# Minibinder substitutions against a CopG family protein

The target was a ribbon-helix-helix CopG family protein from Lacrimispora.

Target sequence: MEITKKITIRCPQDRYINLKEKLEKLNMTQSEYLNTLIENDLKDNNVVLNQKELICAISKISTCINHLGENYPEDEDVMKLKEEVRSSWRILS

Starting binder: PTYMEKAEIALARALKYLKESGNPNNLNVQIALTESMRYQVLVIEELIDKYEKEDDKDTKKKVKDLKKSLKEFKKALN

Co-folded model of the target and the binder:
Amino acid sequence: MEITKKITIRCPQDRYINLKEKLEKLNMTQSEYLNTLIENDLKDNNVVLNQKELICAISKISTCINHLGENYPEDEDVMKLKEEVRSSWRILS
Amino acid sequence: PTYMEKAEIALARALKYLKESGNPNNLNVQIALTESMRYQVLVIEELIDKYEKEDDKDTKKKVKDLKKSLKEFKKALN
């Protein structure tokens, strides 16, 4: 069991309503969402790609790895990465 | 761990969050998948550097073109 601390804040009513609407769209609890935001903000690189941006990124990575594969069709490292990219695609679809 | 291992760990976390939430738009899924993509880029860079050391004219040109594509991709991730 993790050691936890409790944080209490006052939240304007309109902000609270907007938060609840967003939590429903994201299918996240309030605690999960707020802790996710805190954890990500504490990282050095906290940029997060949305679904559209992730699809574009996977497309570009796939293009790169496919070109490497054309030169090195029996390379195990290239094949591992192609499978990783394919698995990333499956998460988004 | 290697960059490939880091990419695999981040992808496994994304899959775990997807399974738990049932929603690929869950913020934890997007964060973990973004991390995995960052490490996948680093793996590709390592492979390109490895292959640049090989004395093959056609490979060197393709690696150069791939570096240009990766540079634009990395700007989008950071």

None of these binders was made or assayed, so all structures and binding effects are predictions.

## N28->L/T34->Y/Q40->Y

In the starting binder's second helix, N28 hydrogen-bonded to target E32 and T36, T34 to the target L49 backbone, and Q40 to target S88. The calculation disfavored this mutant, leaving the starting design as the baseline. Those bonds disappeared, and a new one from Y40 to target E84 apparently did not compensate.

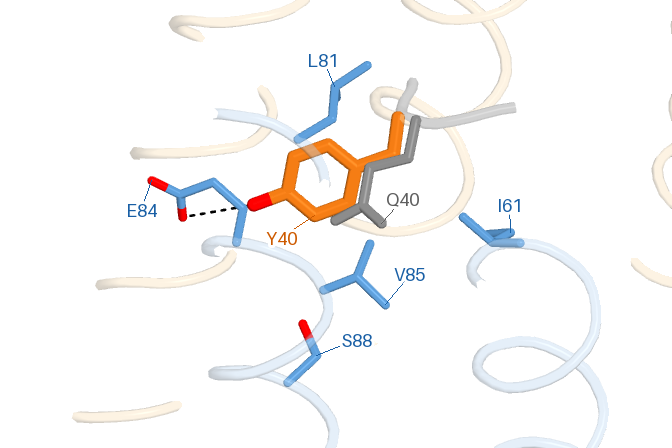
Q40->Y near target L81, E84 and S88, with the old side chain gray, the new one orange and target residues blue. Only one of the repeated predictions is pictured each time, with dashes for its possible hydrogen bonds; the text goes by what most predictions agree on, which may be fewer bonds.

## S21->K/N26->V/E35->G

Binder S21 made a backbone hydrogen bond to target N27, N26 touched target M28, and E35 formed a salt bridge with target K43. Predicted binding was about unchanged, and the baseline stayed. The replacements made little or no contact, suggesting that the original interactions were dispensable or offset by new packing elsewhere.

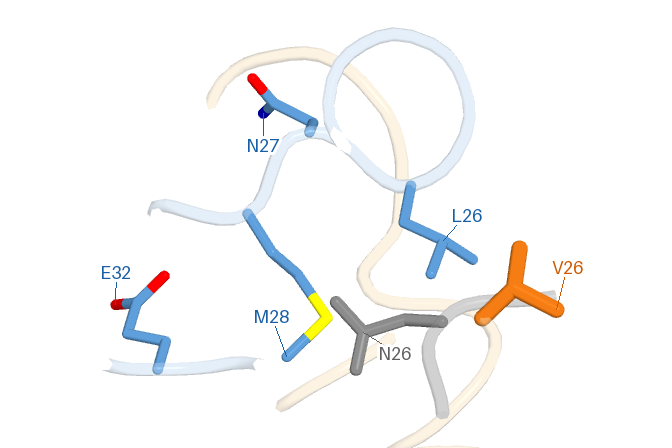
N26->V beside target L26, N27 and M28.

## E8->D/L47->F

Binder E8 made a backbone hydrogen bond to the like-charged target E84, while L47 rested against target D77 and V78. The calculation had no clear preference, so neither substitution was kept. D8 preserved the charge repulsion but lost the bond. F47 additionally reached target L68, Y72 and D75, perhaps balancing losses around target E84.

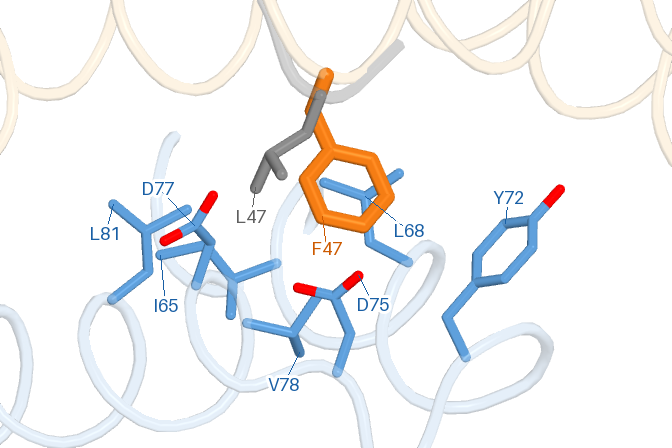
L47->F among target L68, Y72, D77 and V78.

## Q30->T/S36->N

On helix 2, Q30 lay against target L54 and S36 only grazed target E84. This pair was expected to help and became the baseline. T30 retained the L54 contact, while N36 hydrogen-bonded to target E84 and S88. The amide's longer reach is a plausible reason, although neither substitution was tried alone.

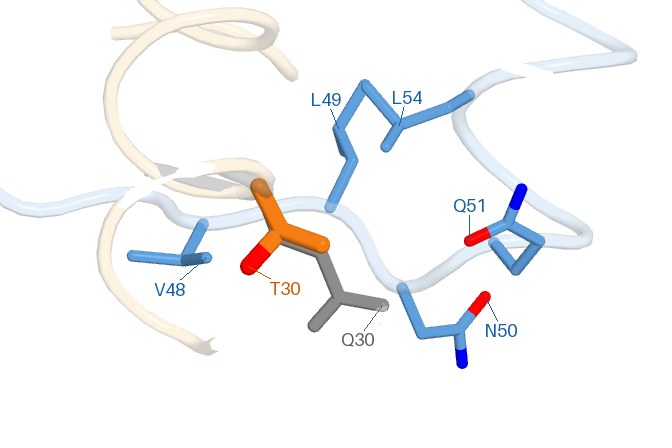
Q30->T near target L49, Q51 and L54.

## I31->Q/N36->R/A76->I

Binder I31 touched target N40 and V48, N36 bonded to target E84 and S88, and A76 skimmed target V47. The mutant was expected to be a much weaker binder. R36 still made hydrogen bonds and I76 reached target K60, but Q31 lost target V48. Binder M4 and L11 also lost target E84, possibly crowded out by the arginine.

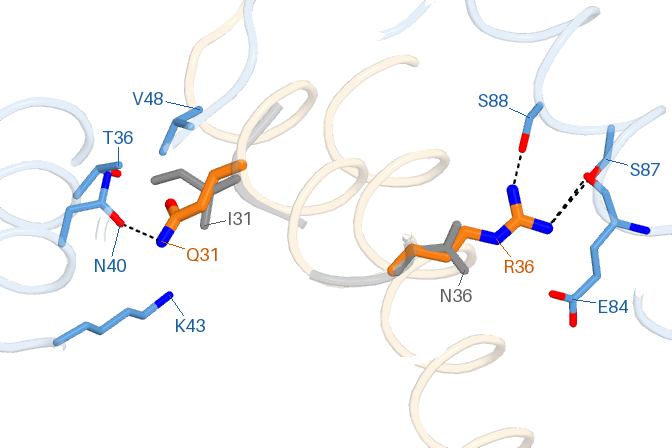
I31->Q/N36->R with target N40, V48, E84, S87 and S88.

## N28->I/I31->W

In the baseline, N28 hydrogen-bonded to target E32, and I31 met target N40 and V48. These substitutions were expected to hurt. W31 kept the same partners, while I28 touched target M28 and E32 without the bond. Placing a nonpolar group against that carboxylate may have been costly.

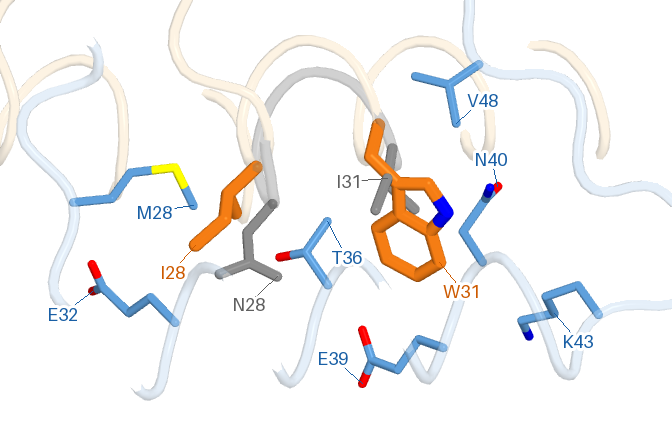
N28->I/I31->W near target M28, E32, N40 and V48.

## E8->L/N36->D/N78->H

Binder E8 formed a salt bridge with target K80, N36 bonded to target E84 and S88, and the terminal N78 bonded to target N45. The calculation strongly disfavored the mutant. It could not be placed reliably on the target, so its contacts are unknown. Repulsion between D36 and target E84 is one possible cause.

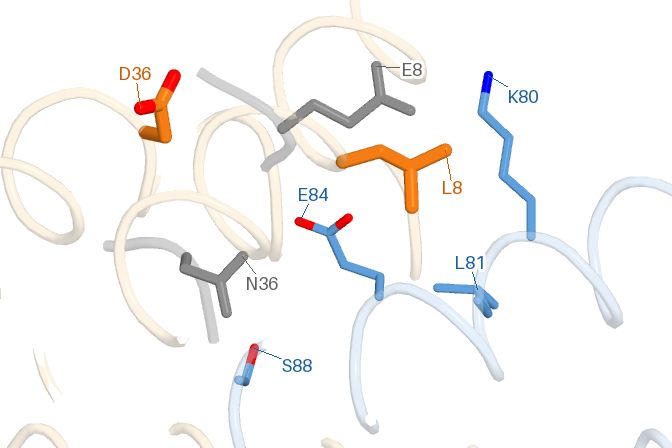
E8->L/N36->D laid onto the baseline's pose, near target K80, E84 and S88.

## L27->K/L47->I/S69->A

Binder L27 sat against target M28, Y33, T36 and L37, and L47 against target L68 and D77. S69, on helix 3, had no stable partner. The mutant was expected to be a stronger binder, and all three substitutions entered the baseline.

The binder shifted, with K27 forming a salt bridge to target D41, I47 nestling against target I65, V78 and L81, and A69 meeting target K60 and I61. Binder K50 also paired with target D77. Better hydrophobic fit and charge pairing probably contributed, but their shares cannot be separated.

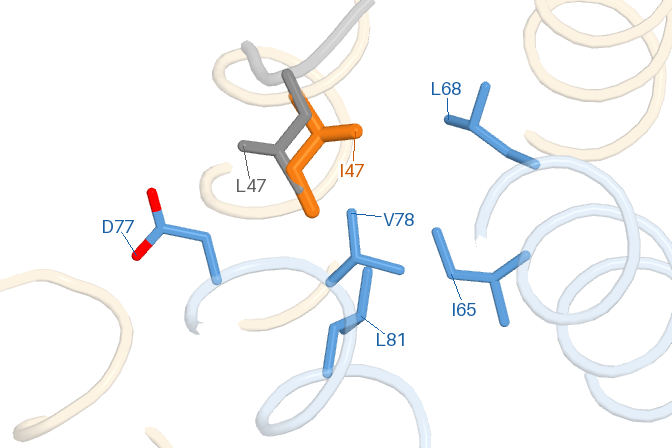
L47->I among target I65, V78 and L81.

## P24->I/K27->N/M37->V

The binder's loop residue P24 brushed target I91, K27 paired with target D41, and M37 contacted target L54 and L92. Replacing them was expected to hurt greatly. The salt bridge vanished, and none of the new residues made firm contact. Valine was probably too short to span the target leucines.

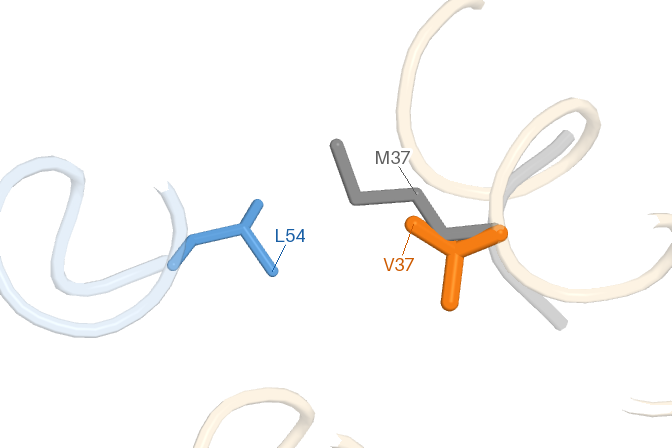
M37->V beside target L54, with the old binder laid onto the new pose.

## A14->V/E72->R/A76->V

Binder A14 scarcely reached target I91, E72 formed a salt bridge with target K60, and A76 touched target E53 and L54. The mutant was predicted to bind about as well as the baseline, which was retained. V14 engaged target I91, R72 moved to target A57, and V76 kept alanine's partners. The salt bridge thus appeared replaceable in this combination.

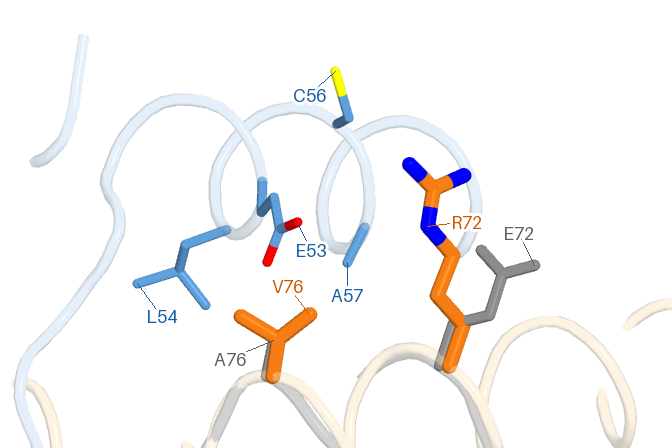
E72->R/A76->V near target E53, L54 and A57, with the old binder laid onto the new pose.

## L11->F/M37->F/E72->Y

On helix 1, L11 contacted target E84 and S88. Binder M37 lay against target L54 and L92, and E72 paired with target K60. This mutant was heavily disfavored by the calculation. Each ring found contacts, but the pose shifted, F37 lacked the contact with target L92, and binder Q40 lost its bond to target S88. The added bulk may have unseated helix 2.

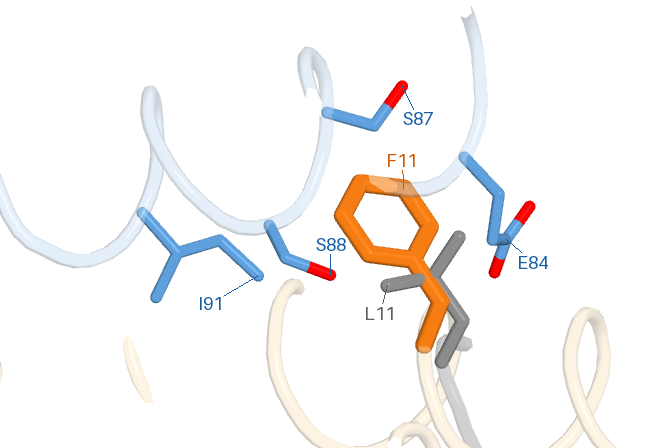
L11->F near target S87, S88 and I91, with the old binder laid onto the new pose.

## L33->K/N78->V

Binder L33 leaned on target S88, I91 and L92, whereas N78 now had no lasting partner. A weaker binder was expected from this pair. V78 gained the target patch around M28 and Y33, but K33 brought a charge against target I91 and L92, a likely penalty. Binder I47 also lost target I65 and L81.

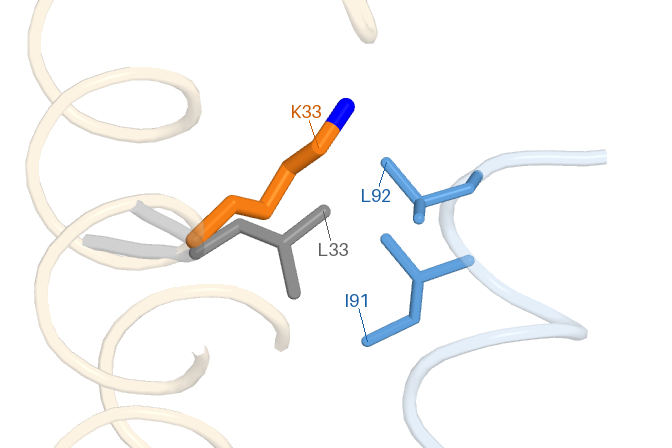
L33->K beside target I91 and L92, with the old binder laid onto the new pose.

## Y51->D/E72->V

Binder Y51 touched target Y72 and hydrogen-bonded to target D75, while binder E72 paired with target K60. The substitutions were expected to hurt. In a shifted pose, V72 met target C64 and D51 sat near target D77. Exchanging aromatic packing for repulsion between acids could explain the result.

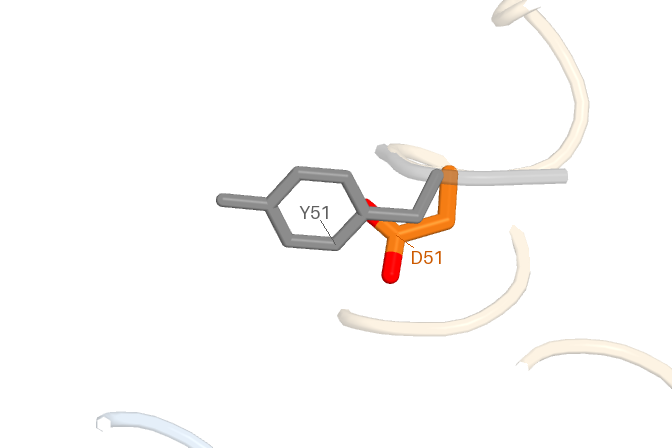
Y51->D, with the old binder laid onto the new pose and no target residue near enough to draw.

## T30->Q/I47->L

These substitutions restored starting residues where T30 grazed target V47 and I47 contacted target I65, V78 and L81. The calculation disfavored them by a wide margin. The binder moved, with Q30 reaching target N50 and L54 and L47 touching only target D77. Isoleucine's branching may suit this hydrophobic patch better, though Q30 could share responsibility.

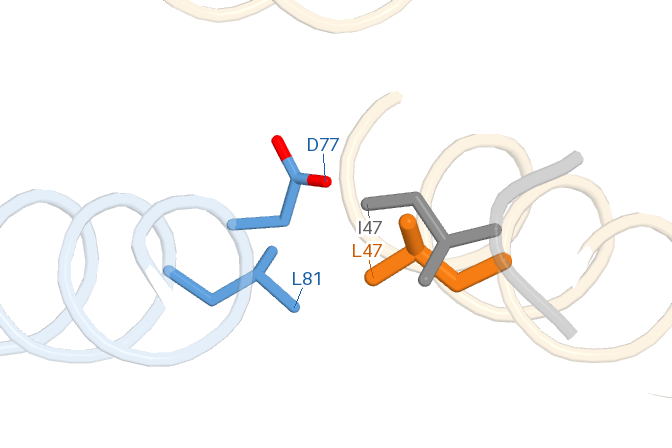
I47->L near target D77 and L81, with the old binder laid onto the new pose.

## K27->A/Q40->K

Binder K27 paired with target D41, while Q40 touched target E84 and V85 and bonded to target S88. The mutant was expected to bind more weakly. K40 kept those contacts and added a salt bridge to target E84, but A27 had no steady partner. Losing the D41 pairing therefore seems the likelier cause.

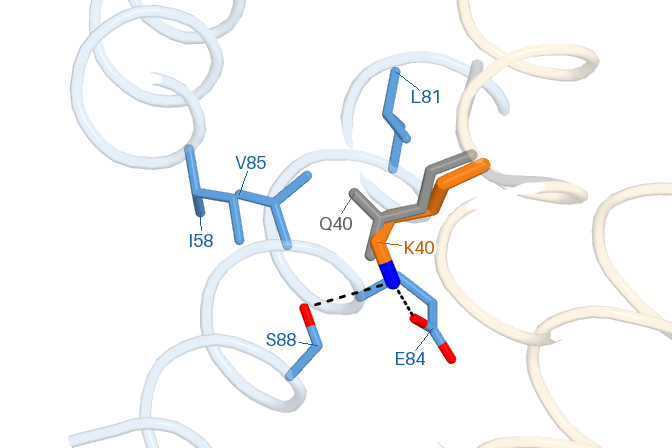
Q40->K among target L81, E84, V85 and S88.

## L33->Q/A69->W

Binder L33 contacted target S88, I91 and L92, and A69 lay against target K60 and I61. The calculation favored the baseline over this mutant. W69 gained no partners, and Q33 retained only target I91. Lost hydrophobic contact, tryptophan's bulk, or both may have loosened the fit.

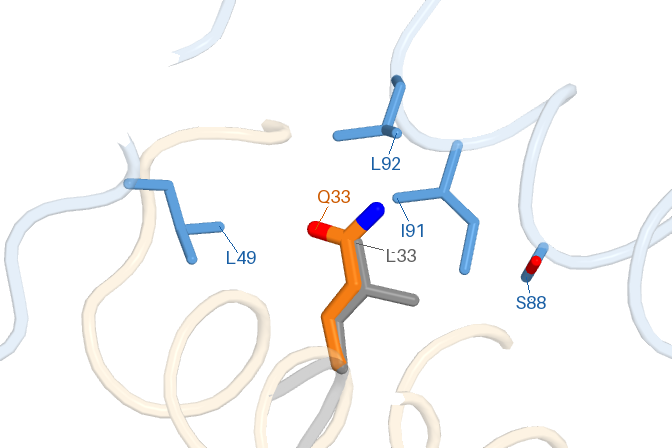
L33->Q near target S88, I91 and L92, with the old binder laid onto the new pose.

## Final design: L27->K/Q30->T/S36->N/L47->I/S69->A

The best design was expected to be a much stronger binder than the start, and its interface was modelled with confidence.

Final binder: PTYMEKAEIALARALKYLKESGNPNNKNVTIALTENMRYQVLVIEEIIDKYEKEDDKDTKKKVKDLKKALKEFKKALN

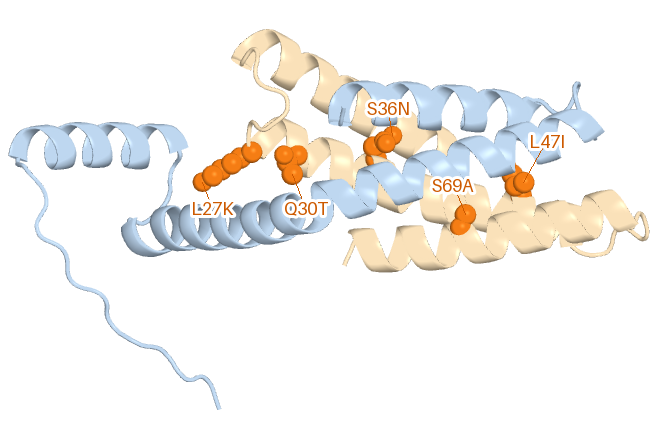
The final complex, with the target pale blue, the binder pale orange and side chains differing from the start as orange spheres.

The predictions favored aliphatic side chains along binder helix 2: L33 against target I91 and L92, M37 against target L54 and L92, and I47 against target I65, V78 and L81. Binder I44 and F73, never varied, and the small A69 extended this packing around target I61.

Around that core, the preferred binder had neutral amides at 36 and 40 facing target E84 and S88, lysine at 27 for target D41, and tyrosine at 51 for target Y72 and D75. It also carried T30, whose slight contact left its role unclear.

Because substitutions always came in groups, advice on single positions is inferred. The predictions argued against polar residues at binder position 33, charges at 36, short or aromatic residues at 37, a return to leucine at 47, an acid at 51 and a bulky ring at 69.